The target was lactoylglutathione lyase from Actinomycetes.

Target sequence: MTALRIAHANIRTRDLKASVAFYRELGLEISGCLRLGEDATLVYLAAPGAPDLTIELAAHHHAPADFDRSPGSGHLALAVGDLDALVARLAKAGVQPESPPYHPGDRPDLRVCFVQDPSGVRVELIEGSFPTPKDELPAGLSGA

Starting nanobody, numbered sequentially along the chain: EVQLVESGGGLVQAGGSLRLSCVASGITLSGKNLAWYRQPPGNERDWVATIDYFQKIYADSVKGRFTVSRDNAKNTLYLQMNSLEPEDTATYYCWDVSKQIWGQGTLVTVSS

In silico complex, binder last:
């Protein structure tokens, strides 16, 4: 049995600052940040009354010019309790993950696995409750 | 139409090296998580390596011996296999897009 929660929708942004400004106009607030080494910065946005359901804006700092940021290039993330048991159950059902569970950016408290739904939508399975990460925000995003 | 074509397999002595290639058409590999799998004779398909934007991850049995890489200009995924062992004998497949496309794979046989 896993505790299942929708954690975030990931969006590959073309311009992190402009994207944050757009979602702030919609009433969302920055709720966190995750840095994956020097290669990516992930900024989390949530409605004030729903801090655990976020948009994850992903900026990829060294991506090649043809890196896919088109609509639909992101993913949906689910928080799950027992990731190994879920992956084993999916394998028996013929759903092969992109990899076994691993630690993004070598962060020991993050453990994830990606699968695809029947239409090819990428779904991230995140072990545990996944409290919104609180890494230091990029310059220019921390203030009004 | 998406096609993935694996190549570079063959017969090699233990301790030897091979480089496998996977050429994609109908899909752009840049920005995607890409993987190699292998199926030993008479066994289930096993994961070997994944390359994502942030890192390369490997099965414990191949760490330090295998290296995954990509060439976005050629839309090609590579697997460099060094210090090969008889237990590495398998048909190697790139990217498991289940229910979409499997290539025929490329057979690697490691003789003792």
């Amino acid at each position: 049995m896993t505790a299942l929660r929708i954690a975030h929708a990931n969006i590959r942004t073309r311009d992190l600052k402009a994207s944050v400004a757009f979602y702030r106009e919609l009433g969302l607030e920055i709720s966190g940040c995750l840095r994956l080494g020097e290669d990516a910065t992930l900024v989390y946005l949530a409605a004030p009354g729903a801090p655990d359901l976020t948009i994850e804006l992903a900026a990829h700092h060294h991506a090649p010019a043809d890196f896919d940021r088109s609509p639909g290039s992101g993913h949906l993330a689910l928080a799950v309790g027992d990731l190994d048991a879920l992956v084993a159950r999916l394998a028996k059902a013929g759903v092969q993950p992109e990899s076994p569970p691993y630690h993004p950016g070598d962060r020991p408290d993050l453990r994830v696995c990606f699968v695809q739904d029947p239409s090819g939508v990428r779904v991230e399975l995140i072990e545990g409750s996944f409290p919104t990460p609180k890494d230091e925000l990029p310059a220019g995003l921390s203030g009004a | 139409e998406v096609q993935l074509v694996e190549s570079g397999g063959g017969l090699v002595q233990a301790g030897g090296s091979l480089r496998l290639s996977c050429v994609a058409s109908g899909i752009t590999l840049s920005g995607k998580n890409l993987a190699w799998y292998r199926q030993p004779p008479g066994n289930e398909r096993d994961w070997v390596a994944t390359i994502d934007y942030f890192q390369k991850i490997y099965a414990d049995s191949v760490k330090g011996r295998f290296t995954v890489s990509r060439d976005n200009a050629k839309n090609t995924l590579y697997l460099q296999m060094n210090s090969l062992e008889p237990e590495d004998t398998a048909t190697y497949y790139c990217w498991d897009v289940s229910k979409q496309i499997w290539g025929q794979g490329t057979l690697v046989t490691v003789s003792s």

All structures and binding effects here were computed rather than measured.

The first mutant combined T28D in CDR1 with I57N in CDR2. The binder's Thr28 had no lasting contact with the target, while Ile57 rested against target Tyr102. The model suggested that the pair left affinity lower than before. No reliable pose emerged, so neither replacement could be singled out, and the starting design remained the running best.

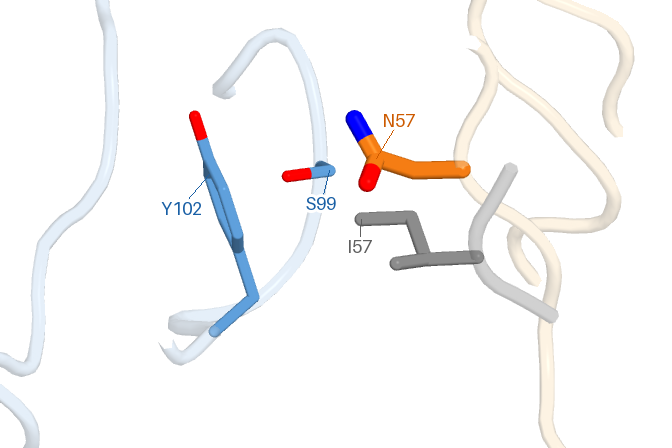
I57N near target Ser99 and Tyr102, with the old side chain in gray, the new one in orange and target residues in blue. Here and below, any dashes link polar atoms that lie close in one sampled model; a bond that most other predictions lack is treated as absent in the text.

The second mutant carried S30R, G31Y, F54V and I57L. Ser30 had grazed target Asp66 and Gly31 had no steady partner, while Phe54 and Ile57 lay against target His60 and Tyr102. By the prediction, the set probably made no real difference to binding, and it was dropped. Arg30 and Tyr31 met target Asp66 and Asp68, Val54 touched Phe67 in place of His60, and Leu57 stayed on Tyr102. Gains in one loop may have offset losses in the other.

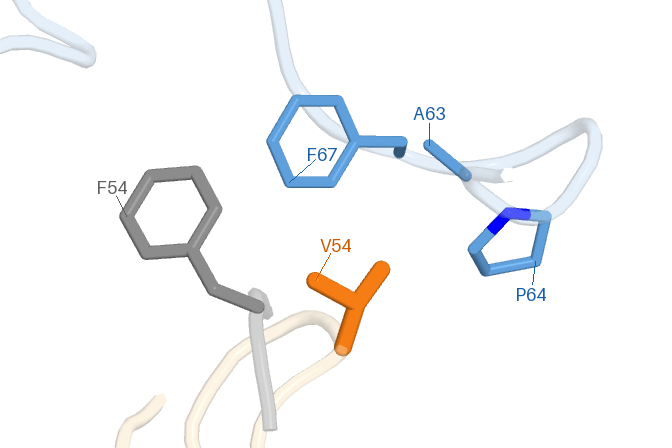
F54V near target Ala63, Pro64 and Phe67, with the old binder laid onto the new pose.

Next, S30R was paired with Q55G, changing the serine near target Asp66 and a CDR2 glutamine that leaned on target Tyr102. With these replacements, the modelled complex seemed more loosely bound, and neither was kept. The binder could not be placed with confidence. Since Arg30 had been tolerated in the previous mutant, losing the glutamine side chain and loosening the backbone with glycine was the likelier cause.

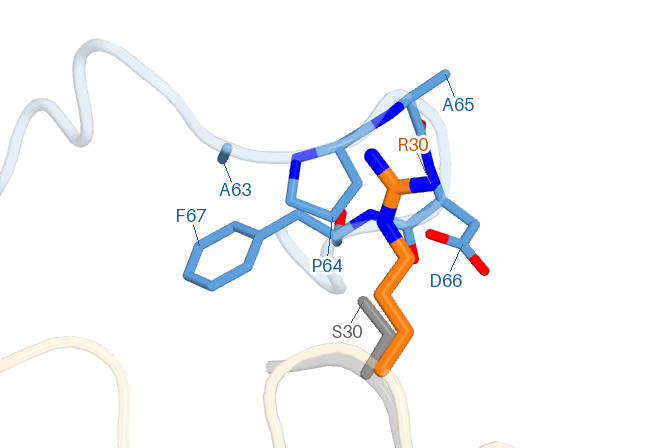
S30R beside the target loop from Ala63 to Phe67, with the mutant laid onto the earlier design's pose.

The fourth mutant was K32T with T50K. Lys32 in CDR1 had no steady contact, and Thr50 in CDR2 hydrogen-bonded to the backbone of target Glu98. The model suggested that affinity stayed about where it was, so the running best did not change. Lys50 formed a salt bridge with Glu98 but also sat close to target Arg122, where repulsion may have cancelled the attraction. Thr32 found no partner.

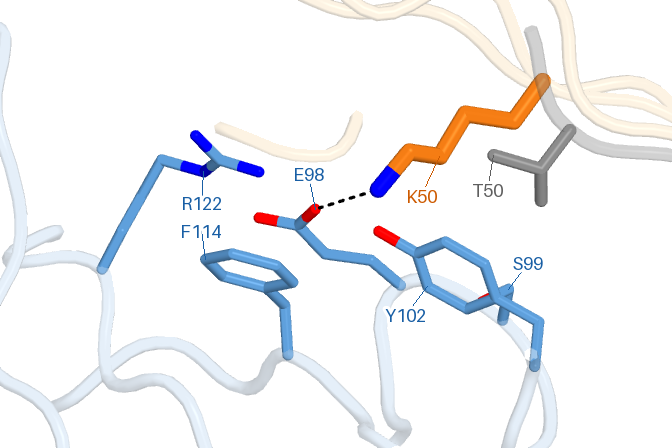
T50K among target Glu98, Ser99, Tyr102, Phe114 and Arg122.

K32R, N33S, F54Y and S98A then came together. Asn33 had hydrogen-bonded to target Glu98 and Phe54 had touched target His60, while the binder's Lys32 and Ser98 had no stable contacts. As modelled, the combination probably left binding much the same, and it was set aside. Arg32 made a salt bridge with target Asp68, which also gained a backbone hydrogen bond to the binder's Ser30. Ser33 kept the bond to Glu98, and Ala98 brushed target Gln116 and Gly120. Tyr54 hydrogen-bonded to His60 and reached target Leu36, Asp39 and Ala40. These added contacts did not explain the flat result.

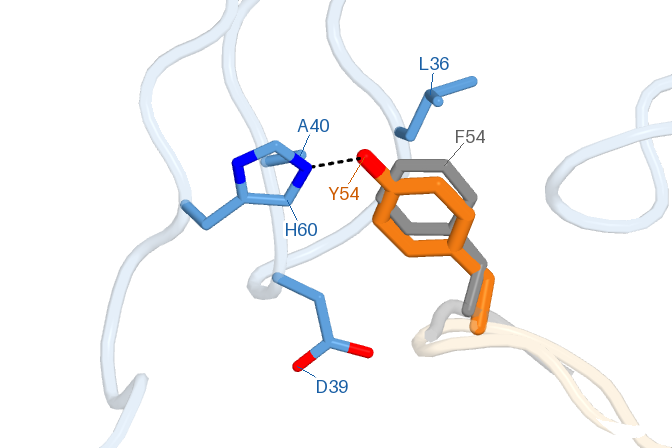
F54Y with target Leu36, Asp39, Ala40 and His60.

The sixth mutant had the single replacement D96Y, at a CDR3 position without a steady target contact. With D96Y, the predicted complex seemed more loosely bound, and the aspartate stayed. There was no trustworthy pose to inspect. Asp96 may have helped shape the loop, or the tyrosine ring may have been too bulky there.

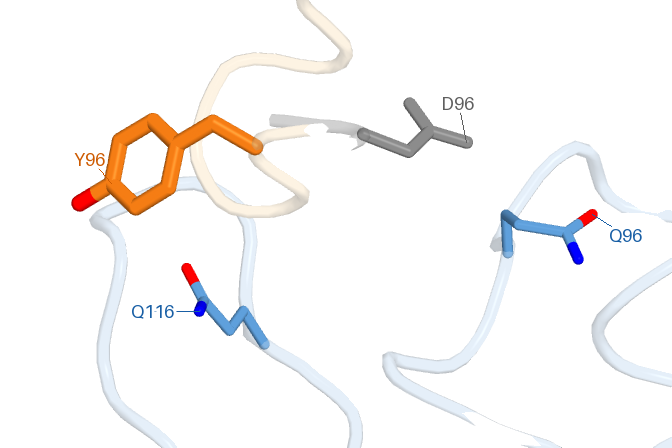
D96Y near target Gln96 and Gln116.

The seventh mutant combined S30R, G31R, Y53R and F54L. Ser30 had skimmed target Asp66, Gly31 had no regular contact, and the rings of Tyr53 and Phe54 lay on target Phe67 and His60. The model suggested that these replacements lowered affinity, and they were discarded. It settled on no dependable pose. Removing both rings could have cost packing, and the added arginines may have been unwelcome near target Arg12 and Arg122.

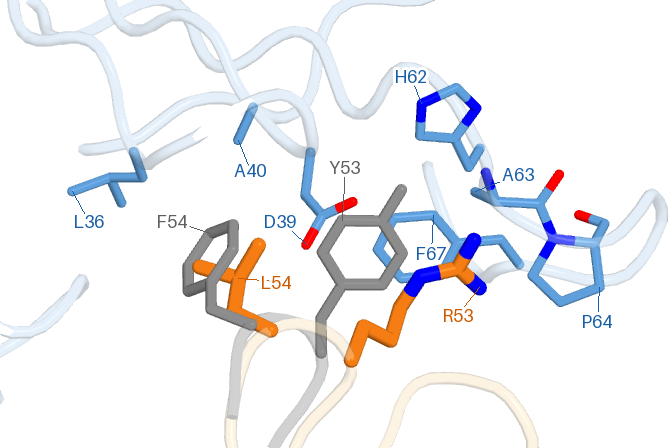
Y53R and F54L near target Leu36, Asp39, His62 and Phe67, with the mutant laid onto the earlier design's pose.

S30F and V97S followed, replacing the serine at the edge of target Asp66 and a CDR3 valine with no steady partner. The pair probably improved binding, according to the model, and became the running best. Phe30 lay against target Asp66 and Asp68, while Ser97 touched target Glu98 and hydrogen-bonded to Gln116. A ring offered the target loop more surface and a hydroxyl suited the polar patch, so either could have contributed.

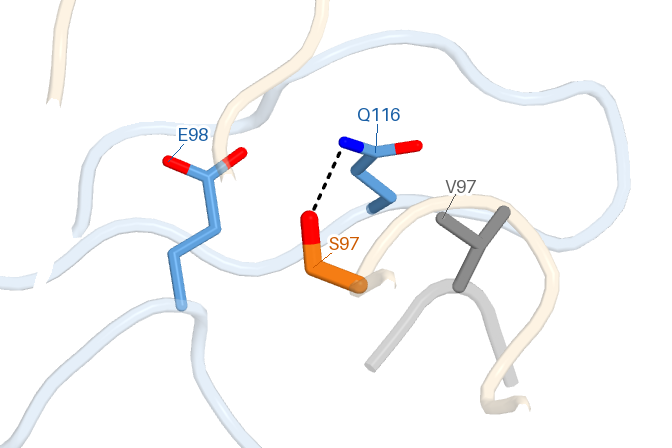
V97S with target Glu98 and Gln116.

On that background came N33S, D52I, F54Y and S98R. Asn33 had bonded to target Glu98, and Asp52 had only grazed target Arg12 and Arg122. Phe54 lay on target His60 and Phe67, and Ser98 brushed target Gln116. With these replacements, the computed complex seemed more tightly bound, and all were carried forward.

Ser33 now bonded to the backbone of Glu98, and Ile52 rested on target Tyr102. Tyr54 touched target Asp39 and bonded to the backbone of His62. Arg98 bonded to the backbone of target Gly120, despite lying against the like-charged Arg122. The pose shifted too: Phe30 traded target Asp66 for Ala63, Pro64 and Phe67, a more hydrophobic setting, and Thr50 lost its hydrogen bond. N33S and F54Y had already appeared in a neutral mutant, which hinted at positions 52 and 98 without isolating them.

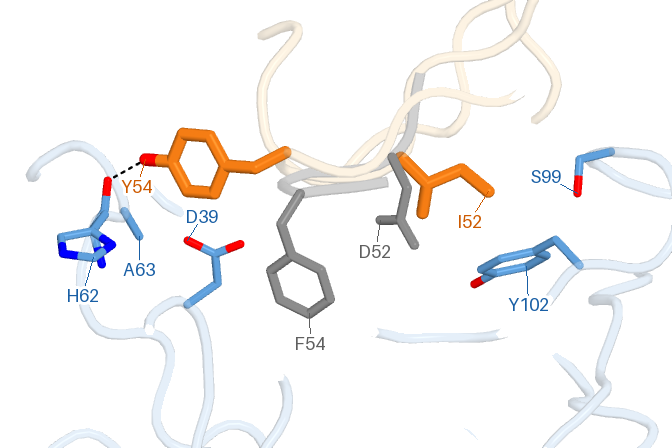
F54Y and D52I near target Asp39, His62 and Tyr102, with the old binder laid onto the new pose.

The tenth mutant changed CDR2 neighbors, I52N and Y53D. Ile52 had rested on target Tyr102, while Tyr53 hydrogen-bonded to target Arg12 and lay against His60 and Phe67. The model suggested that the pair left affinity higher than before, making this the running best. Asn52 hydrogen-bonded to Tyr102. Asp53 formed salt bridges with target Arg12 and Arg122 and bonded to His60, and Thr50 regained its bond to the target Glu98 backbone. A carboxylate facing those arginines was a plausible source of the gain, although it was not tested alone.

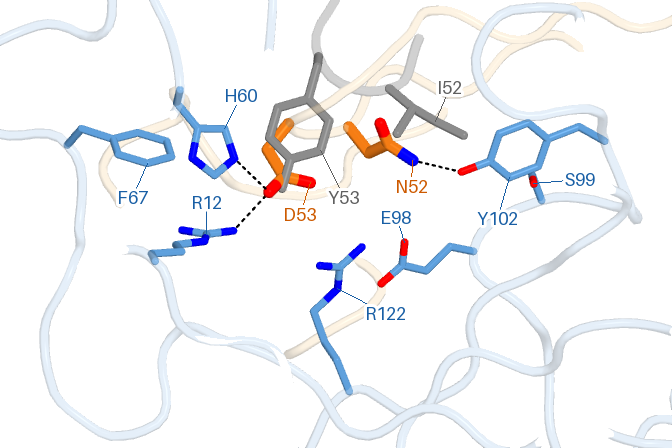
Y53D and I52N with target Arg12, His60, Phe67, Tyr102 and Arg122.

F30L and D53S were tried next. Phe30 had covered target Ala63, Pro64 and Phe67, and Asp53 had held the salt bridges to the target arginines. In the prediction, these replacements probably impaired binding by a large margin, and they were rejected. Leu30 made no steady contact. Ser53 hydrogen-bonded to Arg12 and touched Phe67, but the salt bridges were gone, and the binder's Gln55 lost its hold on target His103 and Pro104. Both the missing ring and the missing charge could have mattered.

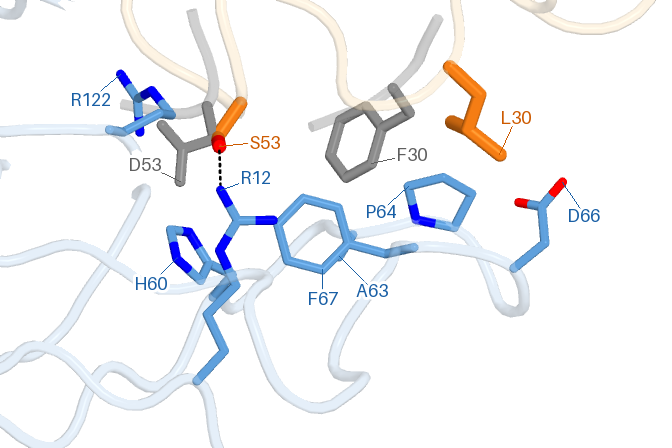
D53S and F30L near target Arg12, His60, Pro64, Phe67 and Arg122.

The twelfth mutant, F30S with D53P, replaced the same loop-covering ring and arginine-paired aspartate. With this pair, the modelled complex seemed more loosely bound, so the running best stood. Pro53 touched target Arg12, Phe67 and Arg122 but had no charge to offer. Ser30 bonded to the backbone of target Asp66, and the binder's Asn72 and Ser97 gained hydrogen bonds to target Asp66 and Gln116. Those bonds may explain why the drop was smaller than in the previous mutant.

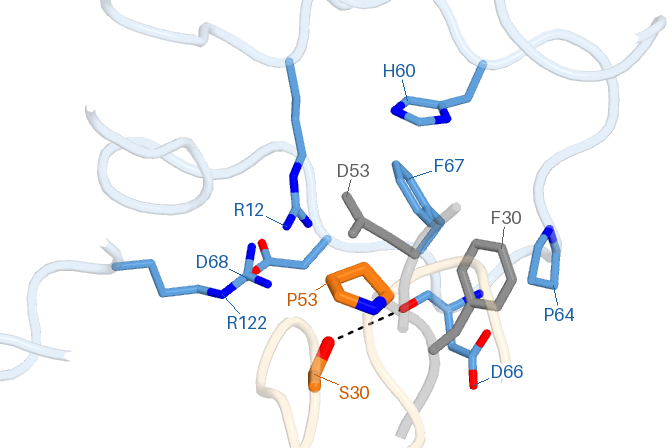
D53P and F30S near target Arg12, Asp66, Phe67 and Arg122.

The thirteenth mutant carried F30I, S33D, T50L and S97I. Phe30 had sat on the target loop around Pro64, while Ser33, Thr50 and Ser97 all contacted target Glu98, the first two through hydrogen bonds. The model suggested that affinity fell far below that of the running best, and nothing was kept. No credible pose was available. Asp33 might have repelled Glu98, and the hydrophobic replacements removed hydroxyls from around it, but their effects could not be separated from that of F30I.

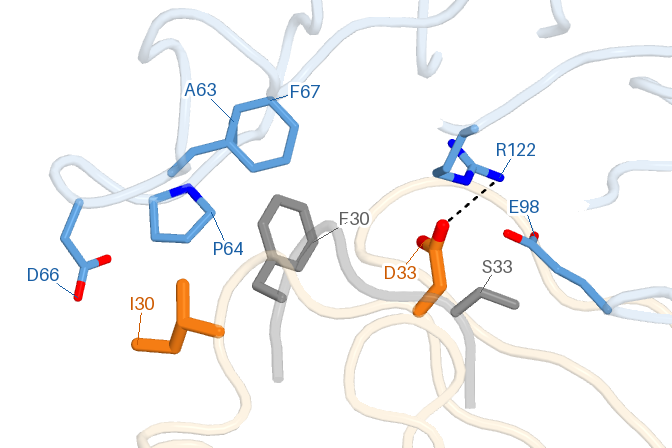
F30I and S33D near target Ala63, Pro64, Phe67, Glu98 and Arg122.

I51R was then made alone, at a CDR2 isoleucine with no steady target contact. It probably improved binding, by the model's estimate, and gave a new running best. Arg51 formed a salt bridge with target Asp39. Tyr54 also gained contact with target Leu42 and Ala58, and Arg98 bonded to the target Gly120 backbone again. The gain belonged to this replacement, likely because the charge pair anchored CDR2 and helped seat Tyr54.

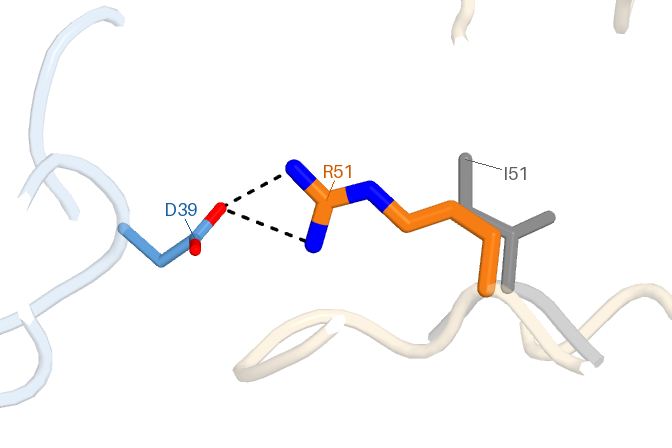
I51R with target Asp39.

The fifteenth mutant tested K32R by itself, where the lysine still had no steady partner. With K32R, the predicted complex seemed more loosely bound, so Lys32 stayed. Arg32 made no stable contact, unlike in the fifth mutant. Hydrogen bonds from the Gly31 backbone to target Arg12 and from Asn52 to target Tyr102 disappeared, and Asp53 bonded to target His60 through its backbone instead. Phe30 and Ser97 gained contacts, but the indirect rearrangement apparently cost more than it returned in this background.

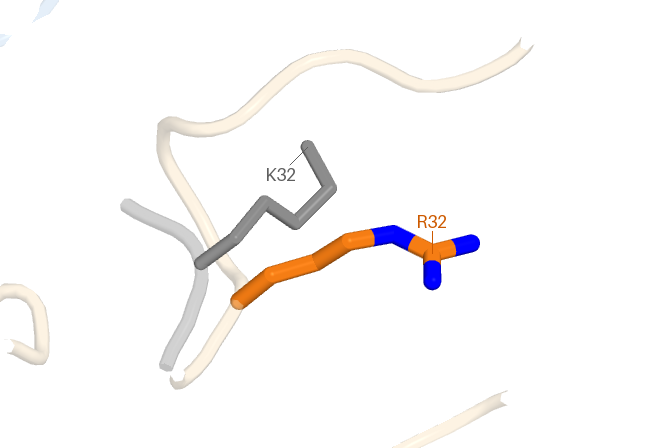
K32R, with no target residue close enough to be drawn.

The sixteenth mutant paired I57N with R98H. Ile57 had lain on target Tyr102, while Arg98 touched target Gln116 and bonded to the Gly120 backbone. As computed, the pair probably impaired binding, and it was not kept. Asn57 still touched Tyr102, and His98 hydrogen-bonded to Gln116 but no longer reached Gly120. Histidine may have been too short, or asparagine a poorer partner for an aromatic ring, which would also fit the first mutant.

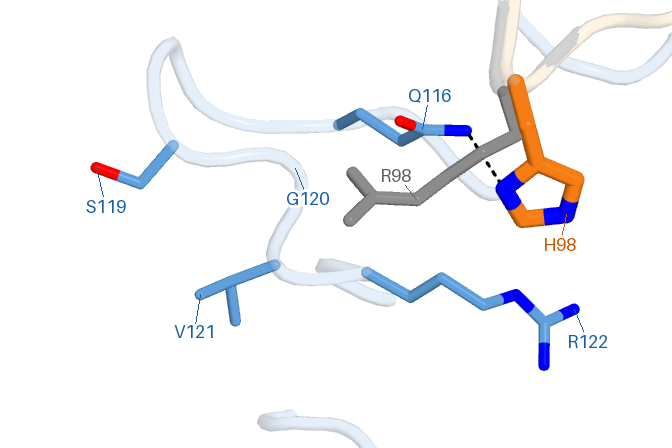
R98H near target Gln116, Gly120 and Arg122.

The best design overall was therefore the fourteenth mutant, which differed from the start by S30F, N33S, I51R, D52N, Y53D, F54Y, V97S and S98R. It was predicted to bind far better than the starting nanobody, and its interface was modelled with confidence.

Final sequence: EVQLVESGGGLVQAGGSLRLSCVASGITLFGKSLAWYRQPPGNERDWVATRNDYQKIYADSVKGRFTVSRDNAKNTLYLQMNSLEPEDTATYYCWDSRKQIWGQGTLVTVSS

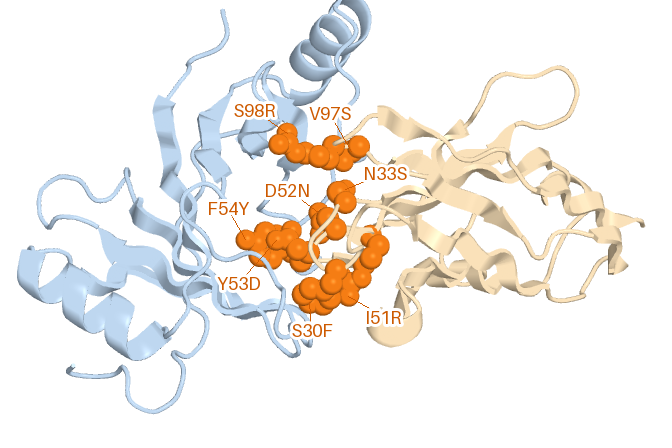
The whole final complex, with the target in pale blue, the binder in pale orange and side chains that differ from the start as orange spheres.

The predictions favored a binder whose CDR2 matched the target's local charges, with Arg51 facing target Asp39 and Asp53 facing target Arg12 and Arg122. Beside them, Tyr54 hydrogen-bonded to target Asn10 in a pocket that included Leu36, Leu42, His60, His75 and Phe114. Polar Asn52 and Gln55 and hydrophobic Ile57 gathered around target Tyr102.

Outside CDR2, the favored design had an aromatic residue at 30 for target Ala63, Pro64 and Phe67, and a long arginine at 98 to reach the target Gly120 backbone. Small hydroxyl side chains at 33 and 97 joined Thr50 around target Glu98. The unchanged Tyr37, Trp47 and Trp95 supported the interface along the target stretch from Gln96 to Pro100.

The model disfavored mutants that gave up Phe30 along with Asp53, put acidic and hydrophobic residues around target Glu98, or carried Gly55 or Asn57. Those lessons came from combined replacements and were correspondingly less certain. D96Y and K32R each lowered predicted binding on their own, so even positions without a steady target contact needed care.